The starting design is a nanobody set against a glycosyltransferase from Alphaproteobacteria, which it meets with all three CDR loops and part of its framework.

Target sequence: MRPQQHVVVMARRPEWGRVKTRLAADLGDNAALALYRRLLCSTLRCLARDERWITVIAATPPDAARGREPWTRGLPAIAQVGGGLGERMQAAFDAMPPGPVVMVGSDIPDLRSRHVARAFRALKHHDAVFGPALDGGYWLIGVSEKLRQRPLFSEVCWSTADALNDTLQGLPPWAKVAMVDRLGDIDTSDDLERWRRRASSRR

Starting nanobody: EVQLVESGGGQVETGGSLRLSCQASGSTFLIEQMAWFRQRPGKEREFVATIFIEIDIITYGSSVKGRFTISRDNAKSTVYLQMNSLKPEDTAVYYCYANDEDSGSWGQGTQVTVSS

The predicted pose of the binder on its target:
Amino acid sequence: MRPQQHVVVMARRPEWGRVKTRLAADLGDNAALALYRRLLCSTLRCLARDERWITVIAATPPDAARGREPWTRGLPAIAQVGGGLGERMQAAFDAMPPGPVVMVGSDIPDLRSRHVARAFRALKHHDAVFGPALDGGYWLIGVSEKLRQRPLFSEVCWSTADALNDTLQGLPPWAKVAMVDRLGDIDTSDDLERWRRRASSRR
Amino acid sequence: EVQLVESGGGQVETGGSLRLSCQASGSTFLIEQMAWFRQRPGKEREFVATIFIEIDIITYGSSVKGRFTISRDNAKSTVYLQMNSLKPEDTAVYYCYANDEDSGSWGQGTQVTVSS
Repeated sequence: MRPQQHVVVMARRPEWGRVKTRLAADLGDNAALALYRRLLCSTLRCLARDERWITVIAATPPDAARGREPWTRGLPAIAQVGGGLGERMQAAFDAMPPGPVVMVGSDIPDLRSRHVARAFRALKHHDAVFGPALDGGYWLIGVSEKLRQRPLFSEVCWSTADALNDTLQGLPPWAKVAMVDRLGDIDTSDDLERWRRRASSRR
Repeated sequence: EVQLVESGGGQVETGGSLRLSCQASGSTFLIEQMAWFRQRPGKEREFVATIFIEIDIITYGSSVKGRFTISRDNAKSTVYLQMNSLKPEDTAVYYCYANDEDSGSWGQGTQVTVSS
């Protein structure tokens, strides 16, 4: 049996006052929630349509993983478990069936299935692939089945500009690494304005 | 295949500087990443710095960030590691690494010794 490709979308249940709180400070909680829902829905629909992989939601809070909530669109869901982001990401990788796994965030407006496809192509020849973000983190990490067998995130300082550096530093020296597209998430009103200018240019 | 030759190692005083070079030869146009690793006495090989060629991303290990700078010269297929403010803890064999789609290649290593 050929190993199946899985995409994990790390997502928070869309709830008023619980998502995009920095953006909400500028635009209000209603606008922030509406934007988050739009980005999440676009990401899930885009990835779920593609038959090259199975799309799975890693949901928080844990009760959101029951698979009955409308925003999950009937997709398989697992709970994010563990305290820190590294533990939650590792648990999500560990929960996937054999094969390569790509993990993405839920707030990347320019994300398309081609970006994930490129990541899986890179994993045919590399042990890890990263989509670098604008802020020193990453919007995508993909790992081969072989690399998934080990802890990946024990020394990462999350919520800093060092997240990509720290993750790379923790990989074994034998791991071949690829970089794919640089994309940004939307967390502040400046991010939103920047994205709107790019979207207008692509029309 | 890619072959890597390091140079520039040696002995230097605490606070001093050294510049390492790594020249790549062979199928160098396929190289996606060049990096420096080091192995300190009694320790495992550890990451120092990397540059990803096409996307132009440079990252550093936490113990060297701010003191070391990786750069490259595309015309000569060469990557450099400028090491400033050297400490005795930087004493190690420094290895150049390069990867392409098919394989990764290591240099033979060059010794750096920082004396107090």

Residues are numbered sequentially along each chain, without an antibody numbering scheme. Every structure and binding outcome here is a computer prediction, not a measurement.

The nanobody's CDR2 covers a largely nonpolar patch: F52 rests on target V177 and M179, I55 and I57 gather around target P132 and R182, and T59 lies against helix residues N165 and L168. In CDR3, N99, D100 and E101 run alongside target K176, while E101 and CDR1's E32 hydrogen-bond to target H125 and H126, respectively. From the framework, F37 meets target P173, F47 and S62 meet Q169, and K65 forms a salt bridge with D162. This design is the initial running best, and each candidate is built from and compared with the running best of the moment.

The first candidate, Q33Y/M34E/I55F/G104P, is predicted to destabilize the complex. It yields no reliable binding pose, so there are no new contacts to inspect. Of the replaced residues, only I55 is substantially engaged, touching target P132 and M179 and bonding through its backbone to R182. M34 normally points into a nanobody's core, where a charge would be costly, but no one substitution can be blamed.

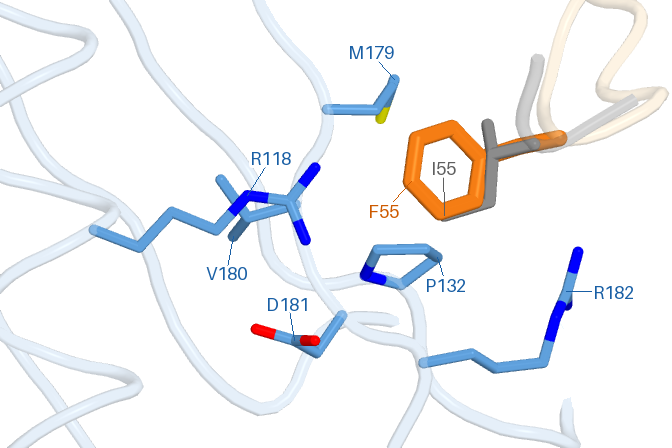
I55F is shown near target P132, M179 and R182, with the old side chain gray, the new one orange and target residues blue, as in all the close-ups. In every panel, a dashed line is a polar contact in that particular model; the description keeps to bonds found in a majority of the models.

With Q33R/I55W/N99Q/G104E, predicted affinity rises. W55 spreads across target M179, V180 and D181, giving up isoleucine's contact with P132 but keeping the backbone bond to R182. Q99, one methylene longer than asparagine, stays against target K176 and adds a hydrogen bond to the backbone of V177. Binder F52 also gains target L168, and I57 gains M179, while R33 and E104 only graze the target. The broad indole and the new hydrogen bond are plausible contributors, though the substitutions arrive together. All four are carried forward.

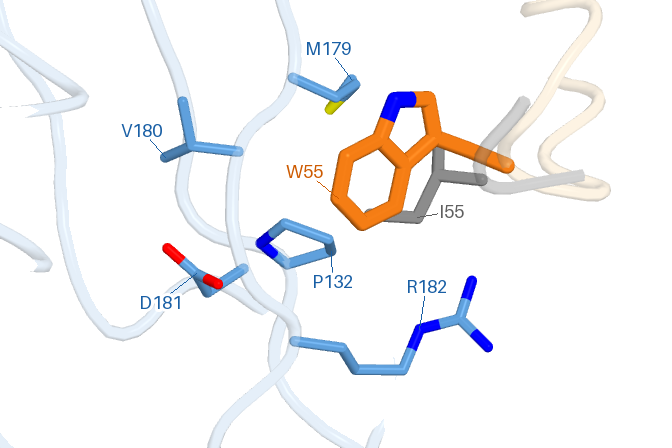
I55W is shown with target P132, M179, V180, D181 and R182.

F52G causes a large fall in predicted affinity. The phenyl ring sits among target L168, V177 and M179, and without it no dependable pose emerges. Glycine probably leaves a hollow at the hydrophobic center of the interface and may loosen CDR2 as well. F52 stays.

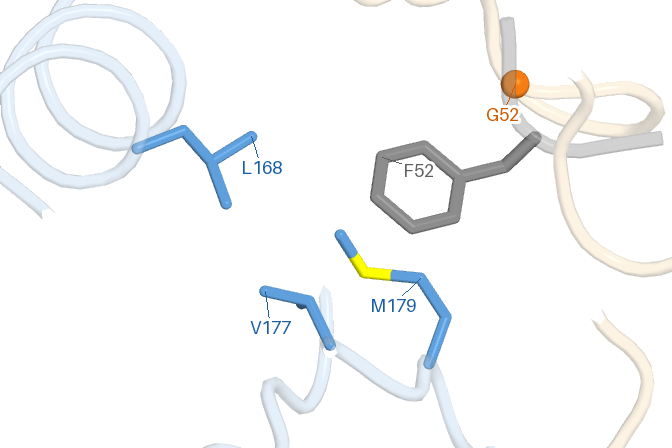
F52G is shown with target L168, V177 and M179.

The combination W55Y/D100T/E101W/D102Q is predicted to destabilize the complex. Y55 touches target P132 and R182 and hydrogen-bonds to the R182 backbone, but leaves the M179 to D181 stretch. W101 lies against target A122, H125 and H126, losing glutamate's backbone bond to K176. T100 makes only glancing contact, Q102 meets target H125, and binder E54 gains a salt bridge with target R118. The new contacts evidently do not make up for what is given away, and the candidate is dropped.

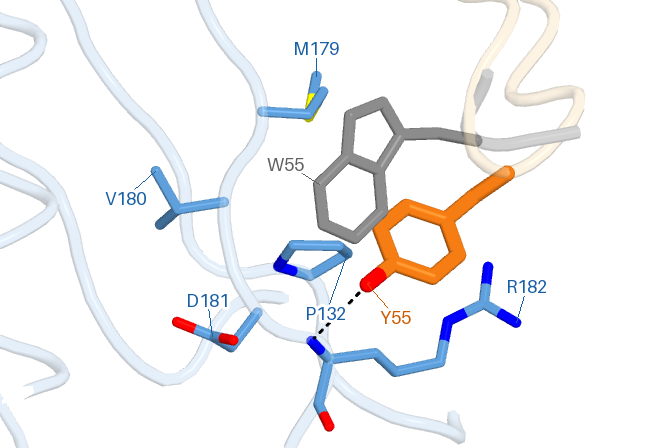
W55Y, one substitution in this candidate, is shown with target P132 and M179 through R182.

W55Y on its own also lowers predicted affinity. Tyrosine contacts target D181 and R182 and again bonds to the R182 backbone, but loses M179 and V180. This isolated comparison suggests that tryptophan's wider coverage of the nonpolar surface is worth more than tyrosine's polar contact. W55 is retained.

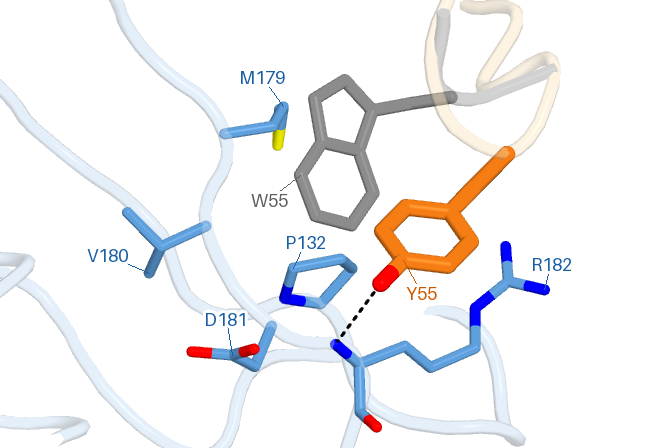
W55Y alone is shown with target P132 and M179 through R182.

T59P is predicted to stabilize the complex. Proline touches the same target residues as threonine, N165 and L168, and the differences appear elsewhere. Binder E32 settles against target H126, R33 closes on V177, and D56 forms a salt bridge with R182, while F52 loses L168. Proline restricts the backbone, so it may hold this end of CDR2 in a shape that seats the nanobody better. This candidate becomes the running best.

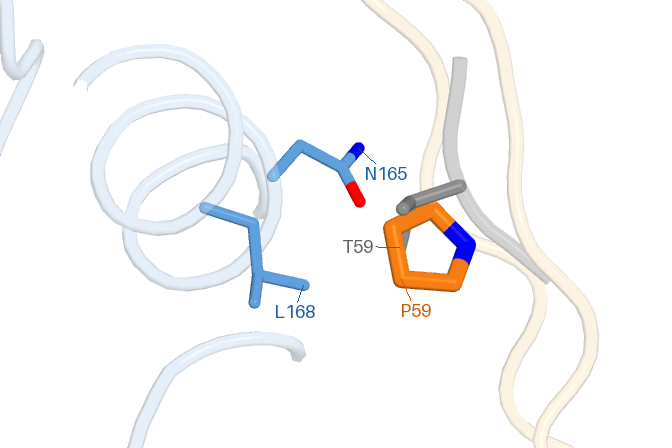
T59P is shown beside target N165 and L168.

Predicted affinity holds about level with D56G. Glycine gives up the salt bridge to target R182 and makes no lasting contact, while binder F52 recovers target L168 and W55 regains its backbone bond to R182. Either these gains compensate or the salt bridge is worth little, as is common for ion pairs exposed to water. The running best keeps D56.

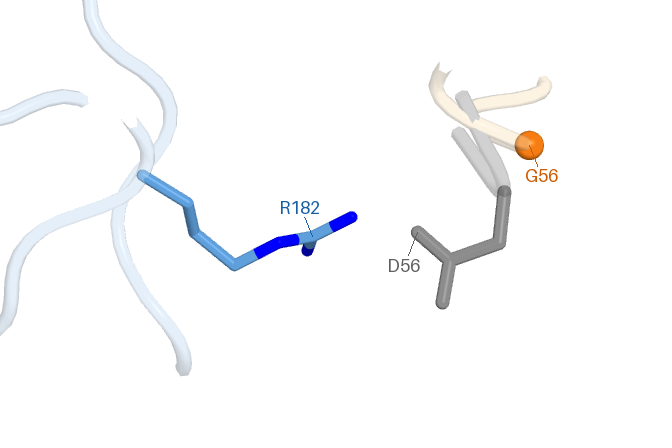
D56G is shown with target R182.

E101D makes predicted affinity fall. Aspartate has the same charge as glutamate and keeps both the contact with target H125 and the backbone bond to K176, so the contacts do not explain the loss. The shorter side chain may simply fit less comfortably. E101 remains.

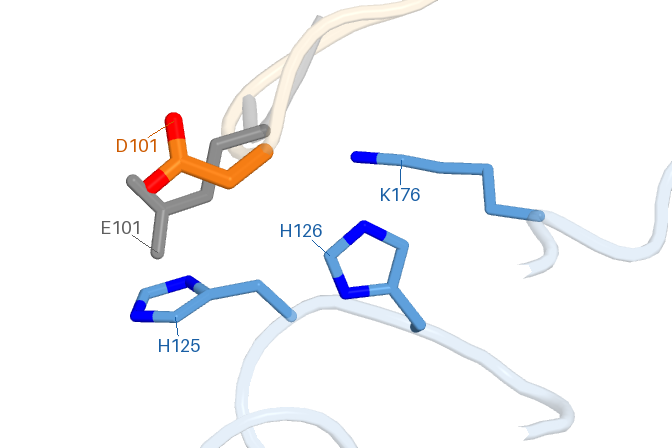
E101D is shown with target H125, H126 and K176.

R33W/W55L/D56G/Q99E is predicted to destabilize the complex severely, and no credible pose is found. In the running best, R33 touches target V177, W55 covers P132 and M179 through D181, and Q99 bonds to the V177 backbone. Leucine offers less surface than tryptophan, and glutamate cannot donate a side-chain hydrogen bond as glutamine can. D56G is tolerated alone, which points toward the other substitutions or their combination. None is kept.

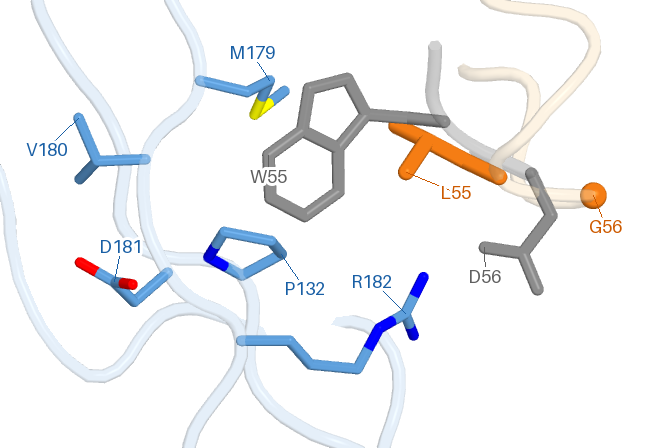
W55L and D56G are laid onto the earlier design's pose, with target P132 and M179 through R182.

Predicted affinity falls sharply for E32K/I57L/Y97F/S103G, which also lacks a trustworthy pose. E32K reverses the charge of the residue that hydrogen-bonds to target H126, and I57L shifts the branching of a side chain nestled against P132, M179 and R182. Y97 and S103 only skim the target. The first two substitutions are thus the likelier causes, but this candidate cannot separate them, and it is set aside.

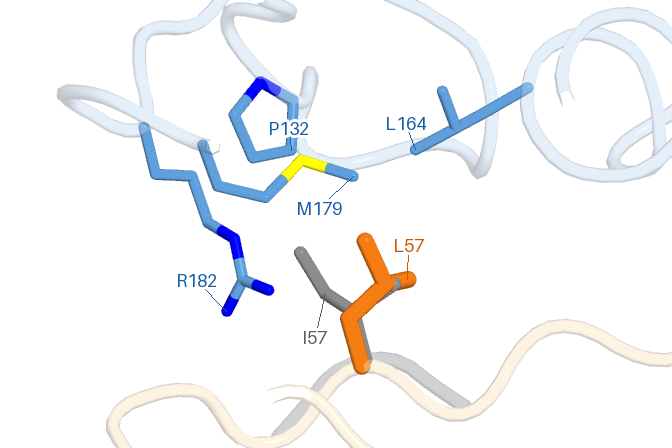
I57L is shown with target P132, L164, M179 and R182.

F29D/W55L/P59T/E104G lowers predicted affinity. L55 retains only target M179 from tryptophan's broad footprint. T59 adds target L164 to N165 and L168, but the R33 contact with V177 and the D56 salt bridge, both of which arrived with proline, disappear. Neither D29 nor G104 engages the target, and new hydrogen bonds from binder E101 to H125 and from the D102 backbone to K176 do not rescue the candidate. The result fits the earlier preferences for W55 and P59, and the running best stands.

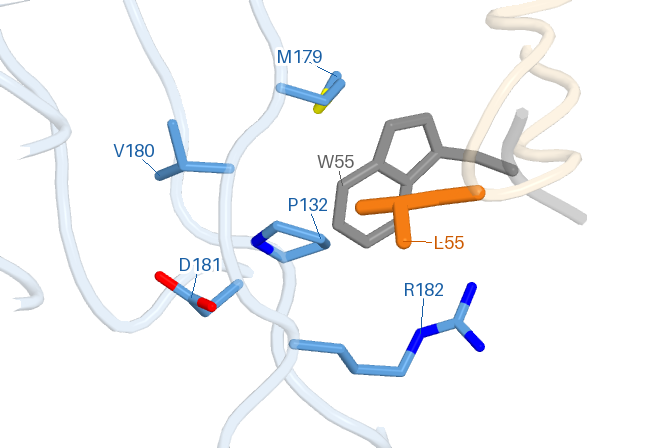
W55L is shown with target P132 and M179 through R182.

Y97F leaves predicted affinity essentially unchanged. Tyrosine brushes target P173, A175 and K176, whereas phenylalanine brushes only P173. The hydroxyl appears to contribute little at this edge of the interface, and with nothing gained, Y97 stays.

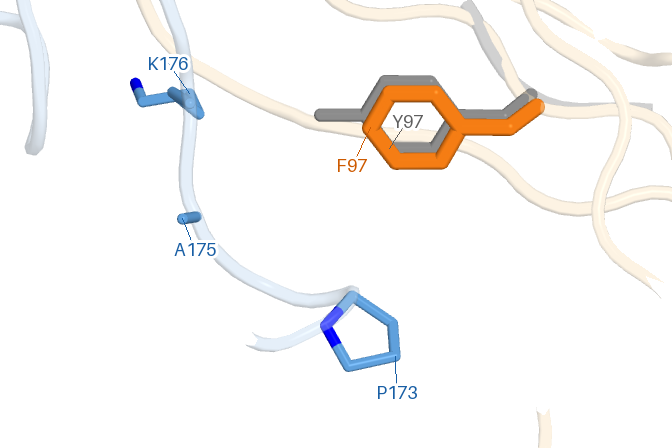
Y97F is shown with target P173, A175 and K176.

I58V is predicted to be roughly neutral. Isoleucine makes only a faint contact with target N165, and the smaller valine makes no consistent one. Although it lies between the well-engaged I57 and P59, this side chain seems to do little for the interface. I58 is kept.

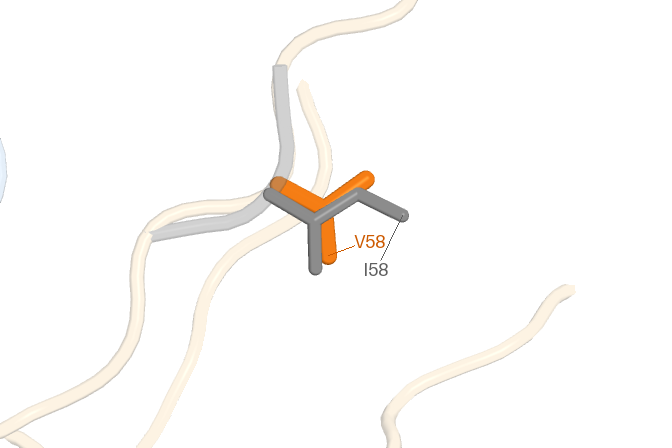
I58V is shown with no target residue close enough to be drawn.

For F52Y/D56Q/E101F/D102K, predicted affinity drops steeply, and no convincing pose remains. F52Y brings a hydroxyl to the nonpolar site at target V177 and M179, and D56Q removes the charge that pairs with R182. E101F and D102K strip two acids from the loop beside target H125 and K176, and put a positive charge near that lysine. Several of these could be harmful, and the candidate is discarded without showing which.

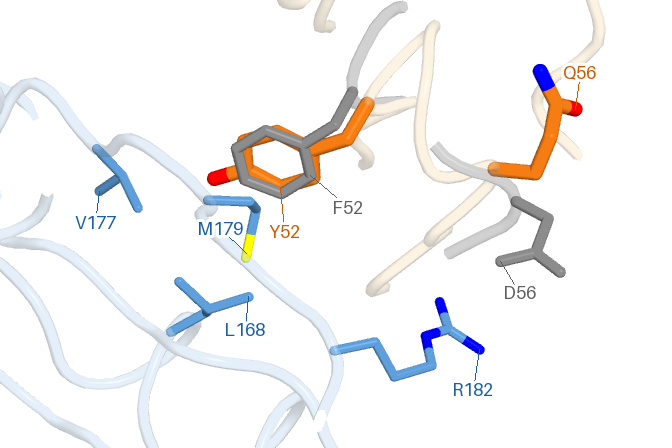
F52Y and D56Q are shown with target L168, V177, M179 and R182.

I57L/E101S/D102W/S103D is predicted to destabilize the complex. L57 keeps target P132 and M179 but loses R182. S101 keeps the backbone bond to target K176 but no longer rests on H125, and binder E32 loses its close fit against H126. W102 adds a backbone bond to K176, while D103 stays marginal. Thinner contact with R182 and the histidine pair may account for the decline, so the running best carries on.

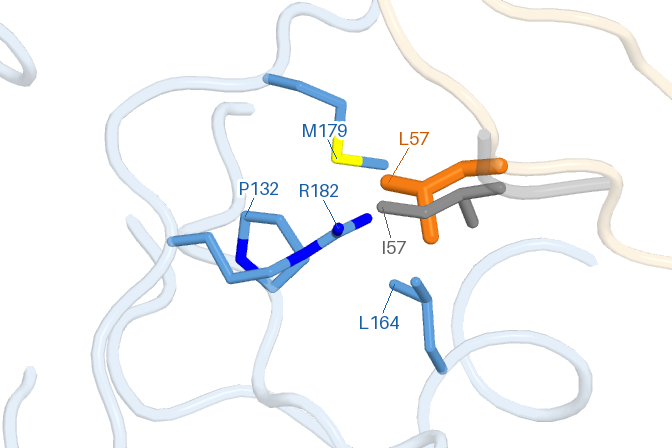
I57L, from this candidate, is shown with target P132, L164, M179 and R182.

Predicted affinity rises with E104S. Glutamate only grazes target K176 and serine has no persistent target contact, so the contacts offer no explanation. A small polar residue may suit the conformation of CDR3, or ease repulsion in a loop already carrying D100, E101 and D102. S104 enters the running best.

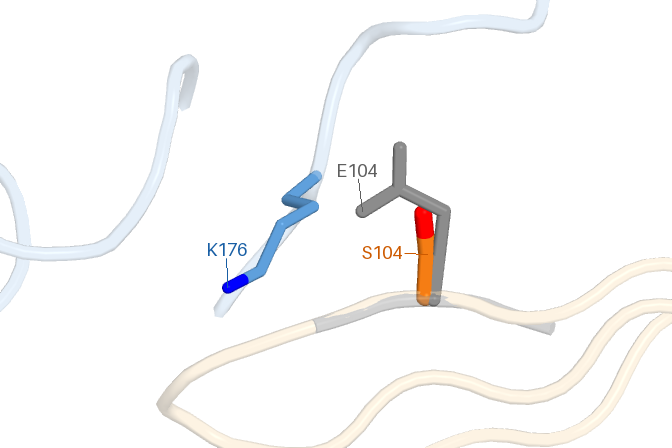
E104S is shown with target K176.

E54A has no appreciable effect on predicted affinity. Neither glutamate nor alanine holds a contact with the target, and the loss of a contact between framework R45 and target P173 makes no evident difference. E54 stays in place.

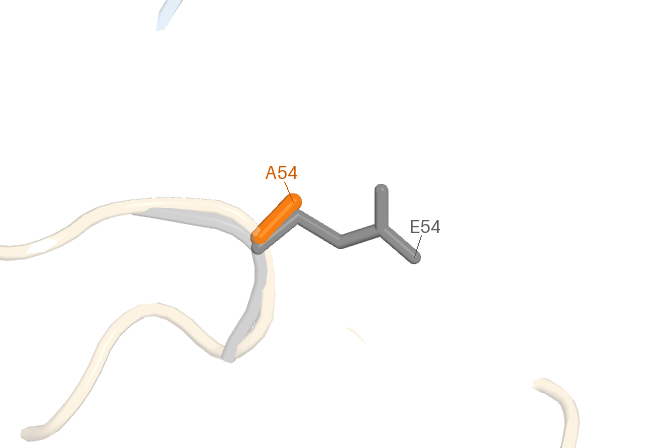
E54A is shown with no target residue near enough to be drawn.

The best design overall is the one completed by E104S. It differs from the start by Q33R/I55W/T59P/N99Q/G104S, has a confidently modelled interface, and is predicted to bind far more strongly.

Final nanobody: EVQLVESGGGQVETGGSLRLSCQASGSTFLIERMAWFRQRPGKEREFVATIFIEWDIIPYGSSVKGRFTISRDNAKSTVYLQMNSLKPEDTAVYYCYAQDEDSSSWGQGTQVTVSS

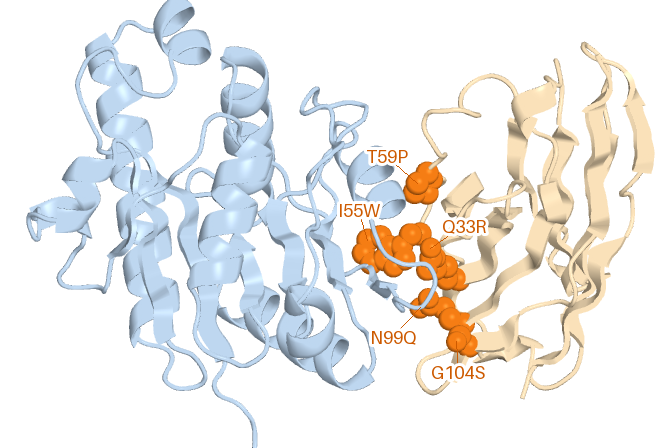
The whole final complex is shown with the target pale blue, the binder pale orange and the side chains that differ from the start as orange spheres.

For this target, the predictions favor broad hydrophobic coverage by CDR2. Binder position 52 wants its phenyl ring against target L168, V177 and M179. Position 55 does best with tryptophan spanning P132 and M179 through D181, and position 59 prefers proline to threonine against N165 and L168. Isoleucine at 57 also fits this patch, though its replacement is tested only in combinations.

Around that center, the favored design keeps polar partners: E32 at target H126, Q99 bonding to the V177 backbone, and E101 beside H125, with the CDR3 backbone holding K176. Among these, only the preference for glutamate over aspartate at 101 is tested alone. R33 at target V177 and the unaltered framework contacts with P173, Q169 and D162 complete the interface, and serine is preferred to glutamate at 104.

The predictions argue against removing the ring at 52, shrinking the side chain at 55 or shortening the acid at 101. Positions 54, 56, 58 and 97 accept the single substitutions tried without gaining from them, and an added hydrogen bond or salt bridge is not expected to make up for lost coverage of the patch around target M179.